The starting design is an antibody Fv modelled against a DUF2442 domain-containing protein from Laribacter. Its heavy chain lies mainly across the target's strands, and its light chain against an adjacent helical patch.

Target sequence: MTARLTQVLPLHGQRMIVGFDNGISATLWLSRVTAGMQEDFSALADPALFRSATVSDNQVVWSNGLKLSGEQLYAHARGQH

Starting design: VH: QVQLKESGPGLVQPSQTLSLTCTVSGFSPPYYEDNWVRQATGRGLEWMGGVYFDGVTHYNSALKSRLTITRDTSKSQVFLKMHSLQSEDTATYYCARVDYSFFPPNYALSAWGQGTTVTVSS VL: DIQMTQSPASLSASLGETVTIECRASEDIYGFLAWYQQKPGKSPQLLIYNANKLHTGVPSRFSGSGSGTQYSLKINSLQSEDVASYFCQHDRTGEYTFGGGTKLELK

Here is the predicted structure of the unmutated complex.
């Protein structure tokens, strides 16, 4: 079963904490989560943009419209366990 | 509420290694960063470095070649080691915490220890 | 690294006056700025975060403002307990930098 995203907390160093409704949380490196994706996430090197992260509709969304799905983030969170 | 307390030697000789301990007590939030900040007498504050709740460290680039921050989570302690001490390292050393659990997020140093004074002299 | 320049380095003011302390960053810090109060013999205490948000327990006579590279701390109706040194600090990056401080004294 796939849990739904409930929290995102951006940290310095292009890391973020993600939390899910099943109680799992993880600290993820943006570079690892976005590795191999065709979409360009390089704009998130700007700390002001990176810190704009919010949870919406089981996605992390940034103010410029970039987003990552909760399913993708959950897969990375589980891979750390 | 978290409480922080620094401890270590008051007097150290030039070229020696400084070792300080920050002991954390009280309620600890899950997402935090513990930092070392120093202040020479009557002067400004200098951030030295910090360690996140998950053990990732970062350092002031001017100090990183001689500075190591570690921790012992079982004892709620954070450690500072700084090599090759010189007289300009004479300062009061503080530990201070960033608490990432606030809403909205607050990245400032919201909790400070009382400080410990270190004098580097012969 | 981002340099923080604080002015004035010291100032004297009378009880009841309004004072303003300035802080300038060498590049845009997007409001990621904190102000700290350090009373004589004490450790620093957080006053303001994110440029203009009062930390819990801070009196409303303190206020912060600014954007881009220019920020200010304002103390309305100065009281005797406000005698302290004041420091700005950016948190835009993981390498924090403090201003040089402002020592506030009563006339």
């Amino acid at each position: 079963m796939t849990a739904r995203l409930t929290q995102v907390l951006p940290l310095h160093g292009q890391r973020m904490i993600v939390g899910f409704d099943n109680g799992i949380s993880a600290t993820l490196w943006l570079s690892r989560v976005t590795a191999g994706m065709q979409e360009d996430f390089s704009a998130l090197a700007d700390p002001a943009l990176f810190r704009s992260a919010t949870v919406s509709d089981n996605q992390v969304v940034w103010s410029n419209g970039l987003k990552l799905s909760g399913e993708q983030l959950y897969a990375h969170a589980r891979g750390q366990h | 509420q978290v409480q922080l307390k620094e401890s270590g030697p008051g007097l150290v000789q030039p070229s020696q290694t400084l070792s300080l301990t920050c002991t954390v007590s009280g309620f600890s939030p899950p997402y935090y960063e513990d930092n070392w900040v120093r202040q020479a007498t009557g002067r400004g504050l200098e951030w030295m470095g910090g360690v996140y709740f998950d053990g990732v460290t970062h350092y002031n680039s001017a100090l990183k070649s001689r500075l190591t921050i570690t921790r012992d989570t079982s004892k709620s302690q954070v450690f500072l080691k700084m090599h090759s001490l010189q007289s300009e390292d004479t300062a009061t050393y503080y530990c201070a915490r960033v608490d990432y659990s606030f809403f909205p997020p607050n990245y400032a140093l919201s909790a400070w220890g009382q400080g410990t004074t270190v004098t580097v002299s012969s | 690294d981002i340099q923080m320049t604080q002015s004035p380095a010291s100032l004297s003011a009378s009880l009841g006056e309004t004072v303003t302390i300035e802080c300038r960053a060498s590049e845009d810090i997007y409001g990621f700025l904190a102000w700290y109060q350090q009373k004589p013999g004490k450790s620093p205490q957080l006053l303001i975060y994110n440029a203009n948000k009062l930390h819990t327990g801070v009196p409303s006579r303190f206020s912060g403002s600014g954007s881009g590279t220019q920020y200010s701390l304002k103390i309305n109706s100065l009281q005797s307990e406000d005698v302290a040194s004041y420091f700005c600090q950016h948190d835009r990056t993981g390498e924090y930098t403090f201003g040089g401080g402002t020592k506030l004294e009563l006339k």

All structures and binding effects here are computed, and would need confirming by experiment. Antibody residues carry H: (heavy) or L: (light) and are numbered sequentially along each chain; unprefixed residues belong to the target.

In CDR-H1, H:Y31 covers L9 and I17 and hydrogen-bonds to S25. From CDR-H2, H:Y52 meets L11, H:F53 meets I17, and H:D54 forms a salt bridge with R15, flanked by H:V56. CDR-H3 brings H:Y100 to L11 and H:Y107 to P10, H12 and R51. The light chain surrounds P47, A48 and R51 and also reaches H12. Each mutant is made from, and compared with, the incumbent, the best design so far.

L:D91→S, in CDR-L3, is predicted to bind worse. Aspartate forms a salt bridge with R51 and uses its backbone to hydrogen-bond to H12 and R51. Serine keeps only the bond to H12, so the missing charge pair is a likely cause.

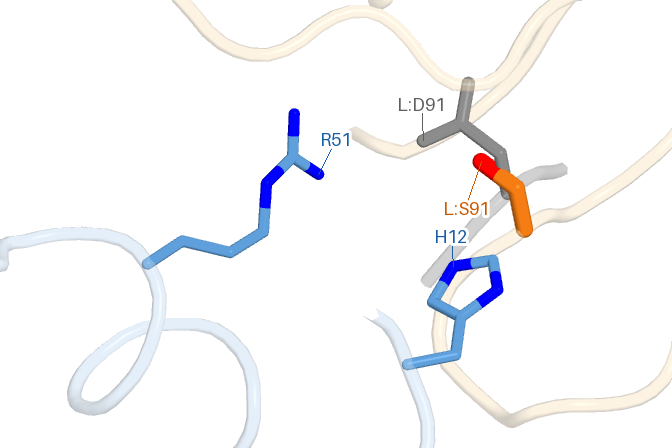
L:D91→S beside H12 and R51, with the old side chain gray, the new one orange and target residues blue. The close-ups each come from a single predicted structure, whose polar contacts are dashed; a bond that most other predictions lack is treated as absent in the text.

H:D54→P comes out far behind in the prediction. The salt bridge to R15 is no longer possible, and the model cannot place the antibody reliably. Proline both removes the charge and constrains the backbone, and either could matter.

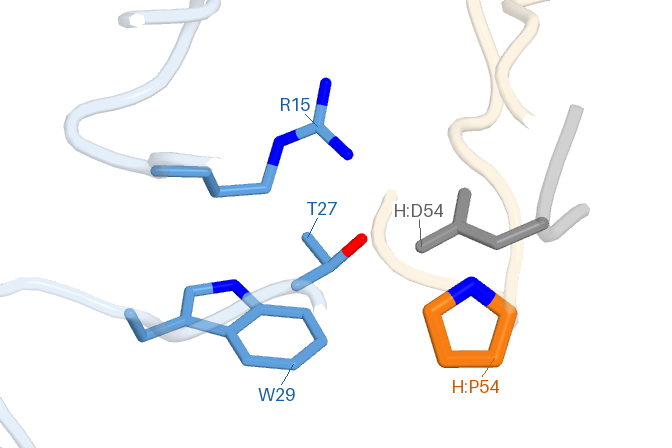
H:D54→P with R15, T27 and W29.

L:R92→I, in CDR-L3, is predicted to be tolerated, with about the same result. Arginine rests against P47, whereas isoleucine only grazes that region, and heavy-chain contacts with L9 and H12 lapse. The arginine seems to contribute little here, but with nothing gained, it stays.

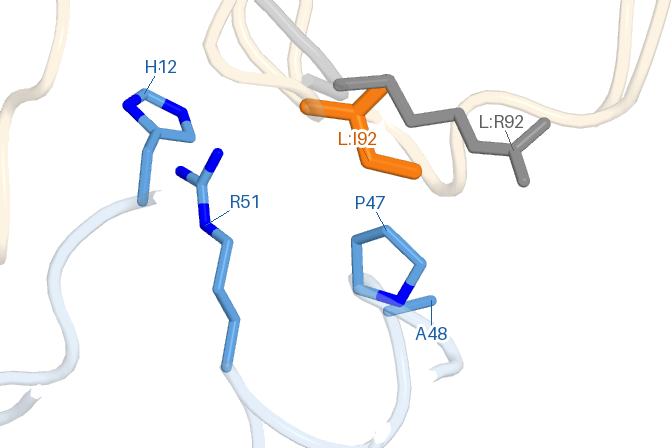
L:R92→I near H12, P47, A48 and R51.

With H:Y107→G, the antibody is less likely to bind, by the model. Tyrosine hydrogen-bonds to the P10 backbone and lies against H12 and R51; glycine makes no lasting contact. New contacts from H:Y52, H:P104 and H:P105 apparently cannot compensate.

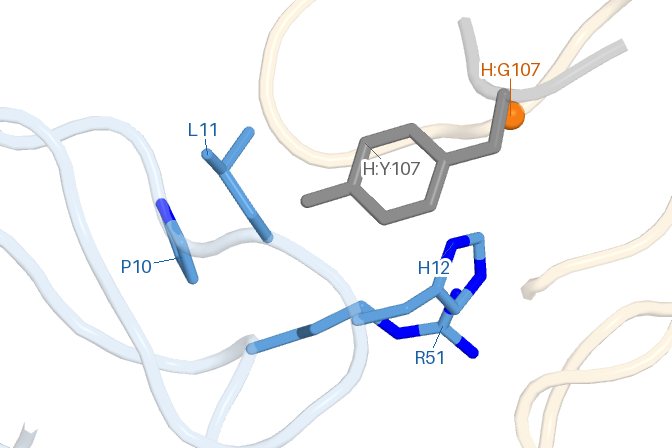
H:Y107→G among P10, L11, H12 and R51.

H:Y31→F is predicted to bind better and becomes the incumbent. Phenylalanine retains I17 but gives up L9 and the S25 hydrogen bond. Elsewhere, H:Y52 gains a bond to the H12 backbone, H:V56 reaches W29 and H:H58 meets H12, while H:Y107 loses H12 and L:D91 loses its backbone bond to R51. A nonpolar ring may suit I17 better, or the benefit may come from this resettling.

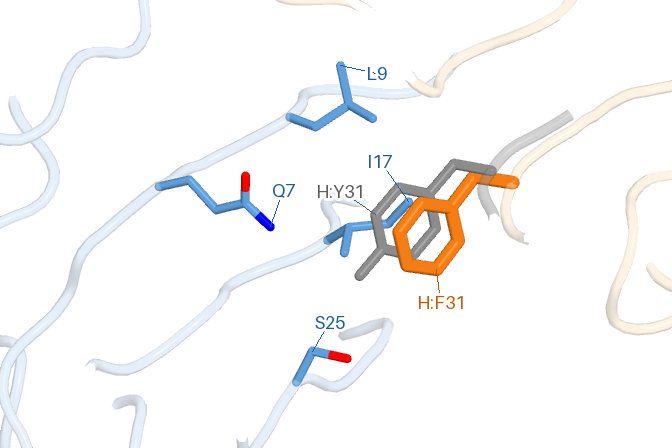
H:Y31→F with Q7, L9, I17 and S25.

H:Y107→D is predicted to be severely damaging. Aspartate hydrogen-bonds to H12, but the links to P10 and R51 vanish and the antibody sits differently. Together with the glycine result, this suggests that the site needs tyrosine's reach and broad ring.

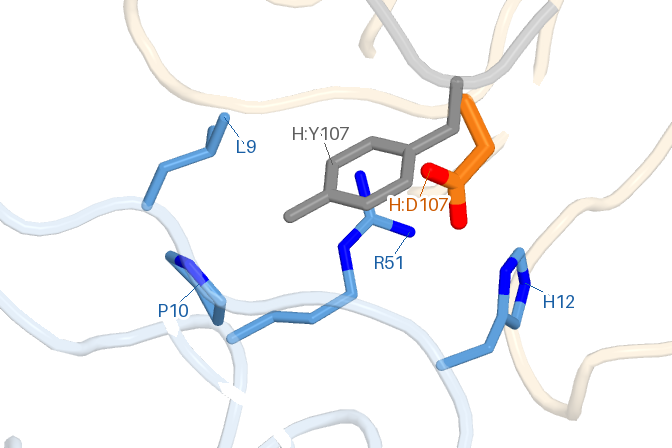
H:Y107→D with L9, P10, H12 and R51.

H:Y52→I is inferior by the score. Tyrosine lies against L11 and bonds to the H12 backbone, while isoleucine merely touches H12. H:F102 picks up Q7, V8 and L9, but H:V56 loses W29 and L:D91 loses H12. Hydrophobicity alone seems insufficient at this loop.

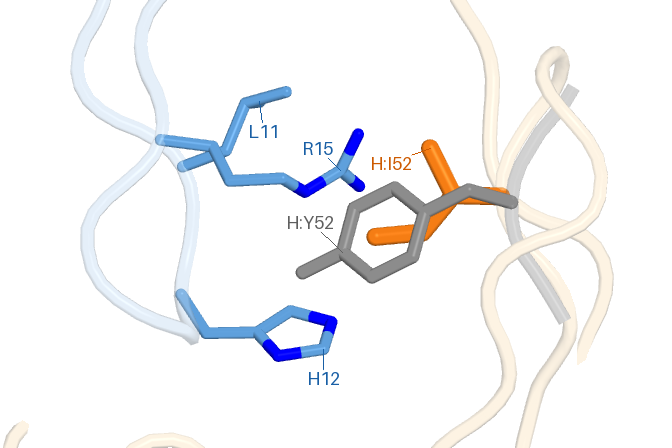
H:Y52→I beside L11, H12 and R15.

H:D54→N makes binding far less likely, by the model, which again finds no dependable placement. Asparagine has nearly aspartate's shape but cannot form a salt bridge with R15. Since both neutral substitutes fare so poorly, the negative charge is probably what counts.

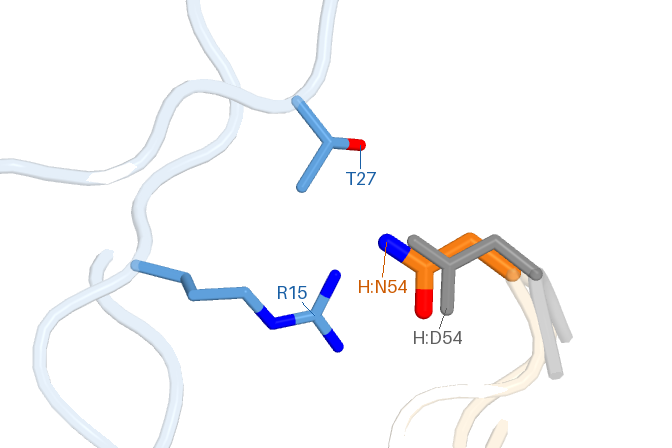
H:D54→N laid onto the incumbent's pose, with R15 and T27.

L:F32→Q, in CDR-L1, is predicted to bind much worse. Phenylalanine spans A48 and R51. Glutamine hydrogen-bonds to R51 but abandons A48, and L:D91 loses H12 as contacts rearrange. A flat ring, able to cover both an alanine and an arginine, plausibly fits this helical surface better than a flexible amide.

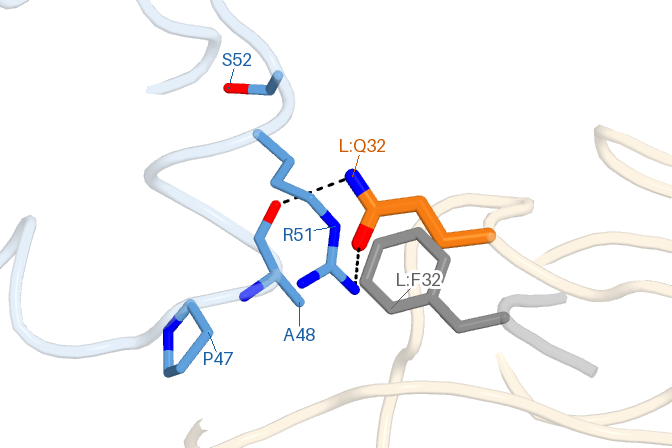
L:F32→Q facing P47, A48, R51 and S52.

L:Y96→K, in CDR-L3, falls far behind in the prediction. Tyrosine leans on H12, whereas lysine finds no stable partner, and the L:D91 contacts with H12 disappear too. The aromatic ring may help seat the histidine, and a positive charge may be unwelcome beside it.

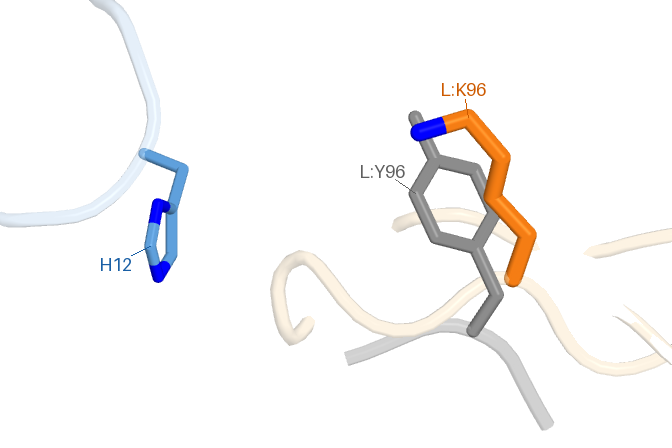
L:Y96→K next to H12.

The H:Y52→E mutant is less likely to bind, by the model. Glutamate makes a hydrogen bond to H12 and a salt bridge to R15, yet this position loses L11, and L:D91 again loses H12. Neither isoleucine nor glutamate reproduces tyrosine's pairing of L11 contact with a bond to the H12 backbone, which may explain both results.

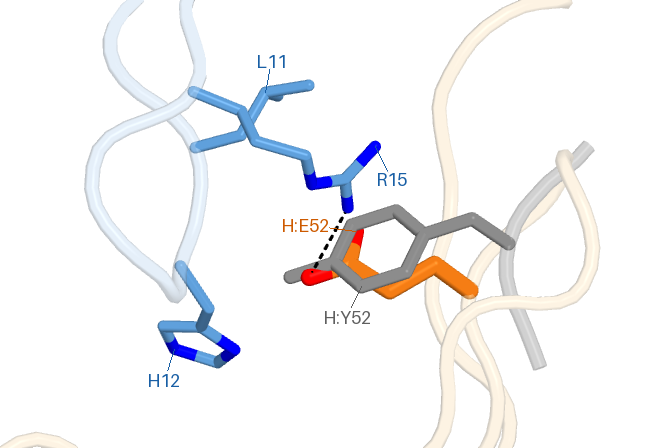
H:Y52→E with L11, H12 and R15.

L:D91→E comes out behind in the prediction, despite conserving the charge. The longer side chain still bonds to H12 but pairs with R15 instead of R51. The antibody moves, and H:D54 loses its own bridge to R15. As with serine, the R51 pairing is gone, suggesting that length matters alongside charge.

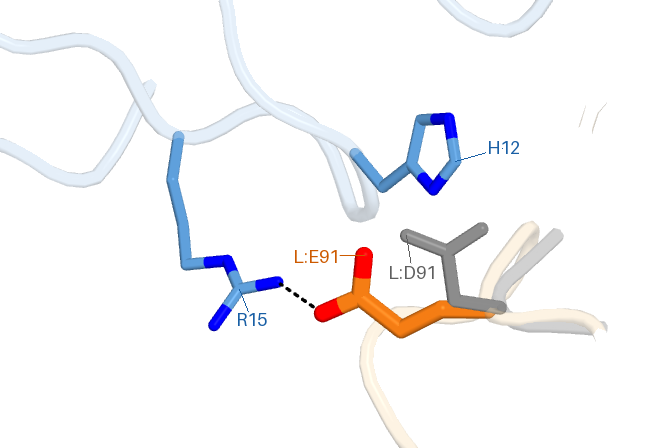
L:D91→E with H12 and R15, the incumbent laid onto the new pose.

H:F31→H is predicted to bind worse. Both rings touch I17, while H:H58 loses H12 and the CDR-L3 contacts reshuffle. Histidine and tyrosine each trail phenylalanine here, consistent with a preference for a wholly nonpolar ring.

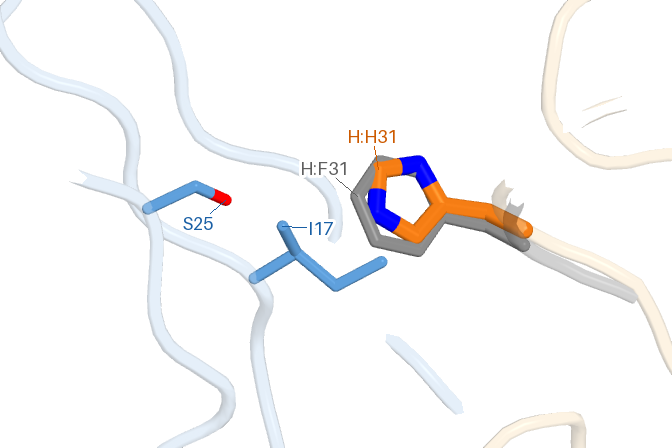
H:F31→H near I17 and S25.

L:Y30→K, in CDR-L1, comes out ahead in the prediction and is carried forward with H:F31. Tyrosine rests on A48, and lysine scarcely brushes it. No new interaction appears, so the contacts leave this gain unexplained.

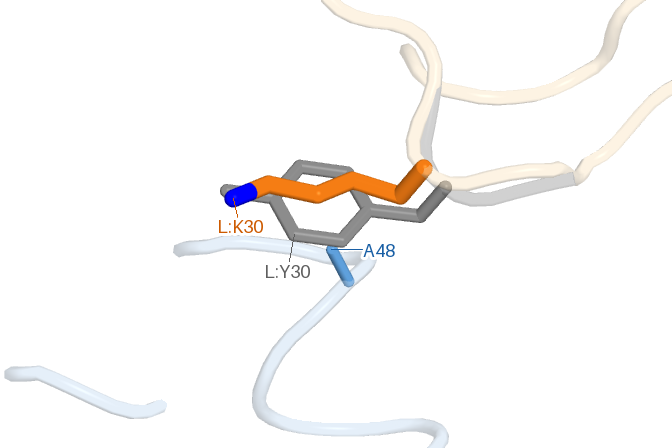
L:Y30→K beside A48.

H:P105→R, in CDR-H3, is predicted to be advantageous and joins the incumbent. Proline touches only L9. Arginine lies along L9 and P10 and hydrogen-bonds to the backbones of V8, R51 and A53. H:Y100 gains L9 and H:F102 gains Q7 and V8, though L:D91 sits less closely against H12. Arginine's length and multiple donors probably let it tie the strand to the helical region.

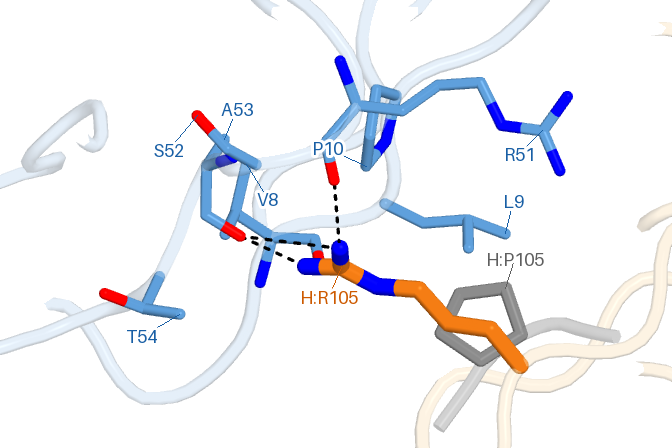
H:P105→R with V8, L9, P10, R51, S52, A53 and T54.

The best design combines H:Y31→F, L:Y30→K and H:P105→R. It is predicted to bind far better than the start, and its interface is modelled with confidence.

Final design: VH: QVQLKESGPGLVQPSQTLSLTCTVSGFSPPFYEDNWVRQATGRGLEWMGGVYFDGVTHYNSALKSRLTITRDTSKSQVFLKMHSLQSEDTATYYCARVDYSFFPRNYALSAWGQGTTVTVSS VL: DIQMTQSPASLSASLGETVTIECRASEDIKGFLAWYQQKPGKSPQLLIYNANKLHTGVPSRFSGSGSGTQYSLKINSLQSEDVASYFCQHDRTGEYTFGGGTKLELK

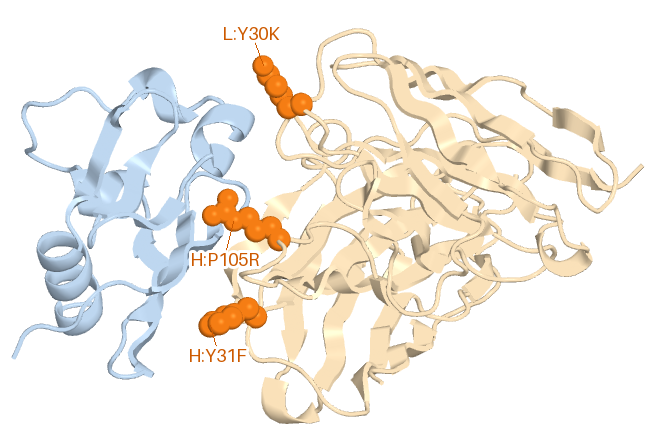
The whole final complex, with the target pale blue, the antibody pale orange and side chains that differ from the start as orange spheres.

For this target, the predictions favor an aspartate for each of two arginines: H:D54 for R15 and L:D91 for R51. Around these, they favor aromatic side chains: phenylalanine at H:31 against I17 and at L:32 over A48 and R51, and tyrosine at H:52, H:107 and L:96 around P10, L11 and H12. Arginine at H:105 adds bonds to the target's backbone. The lightly engaged positions allow more freedom, with L:92 tolerating isoleucine and L:30 preferring lysine to tyrosine.

The predictions argue against neutralizing either aspartate, lengthening L:D91, or exchanging the central rings for smaller or more polar side chains, even when the replacement offers a new hydrogen bond or salt bridge.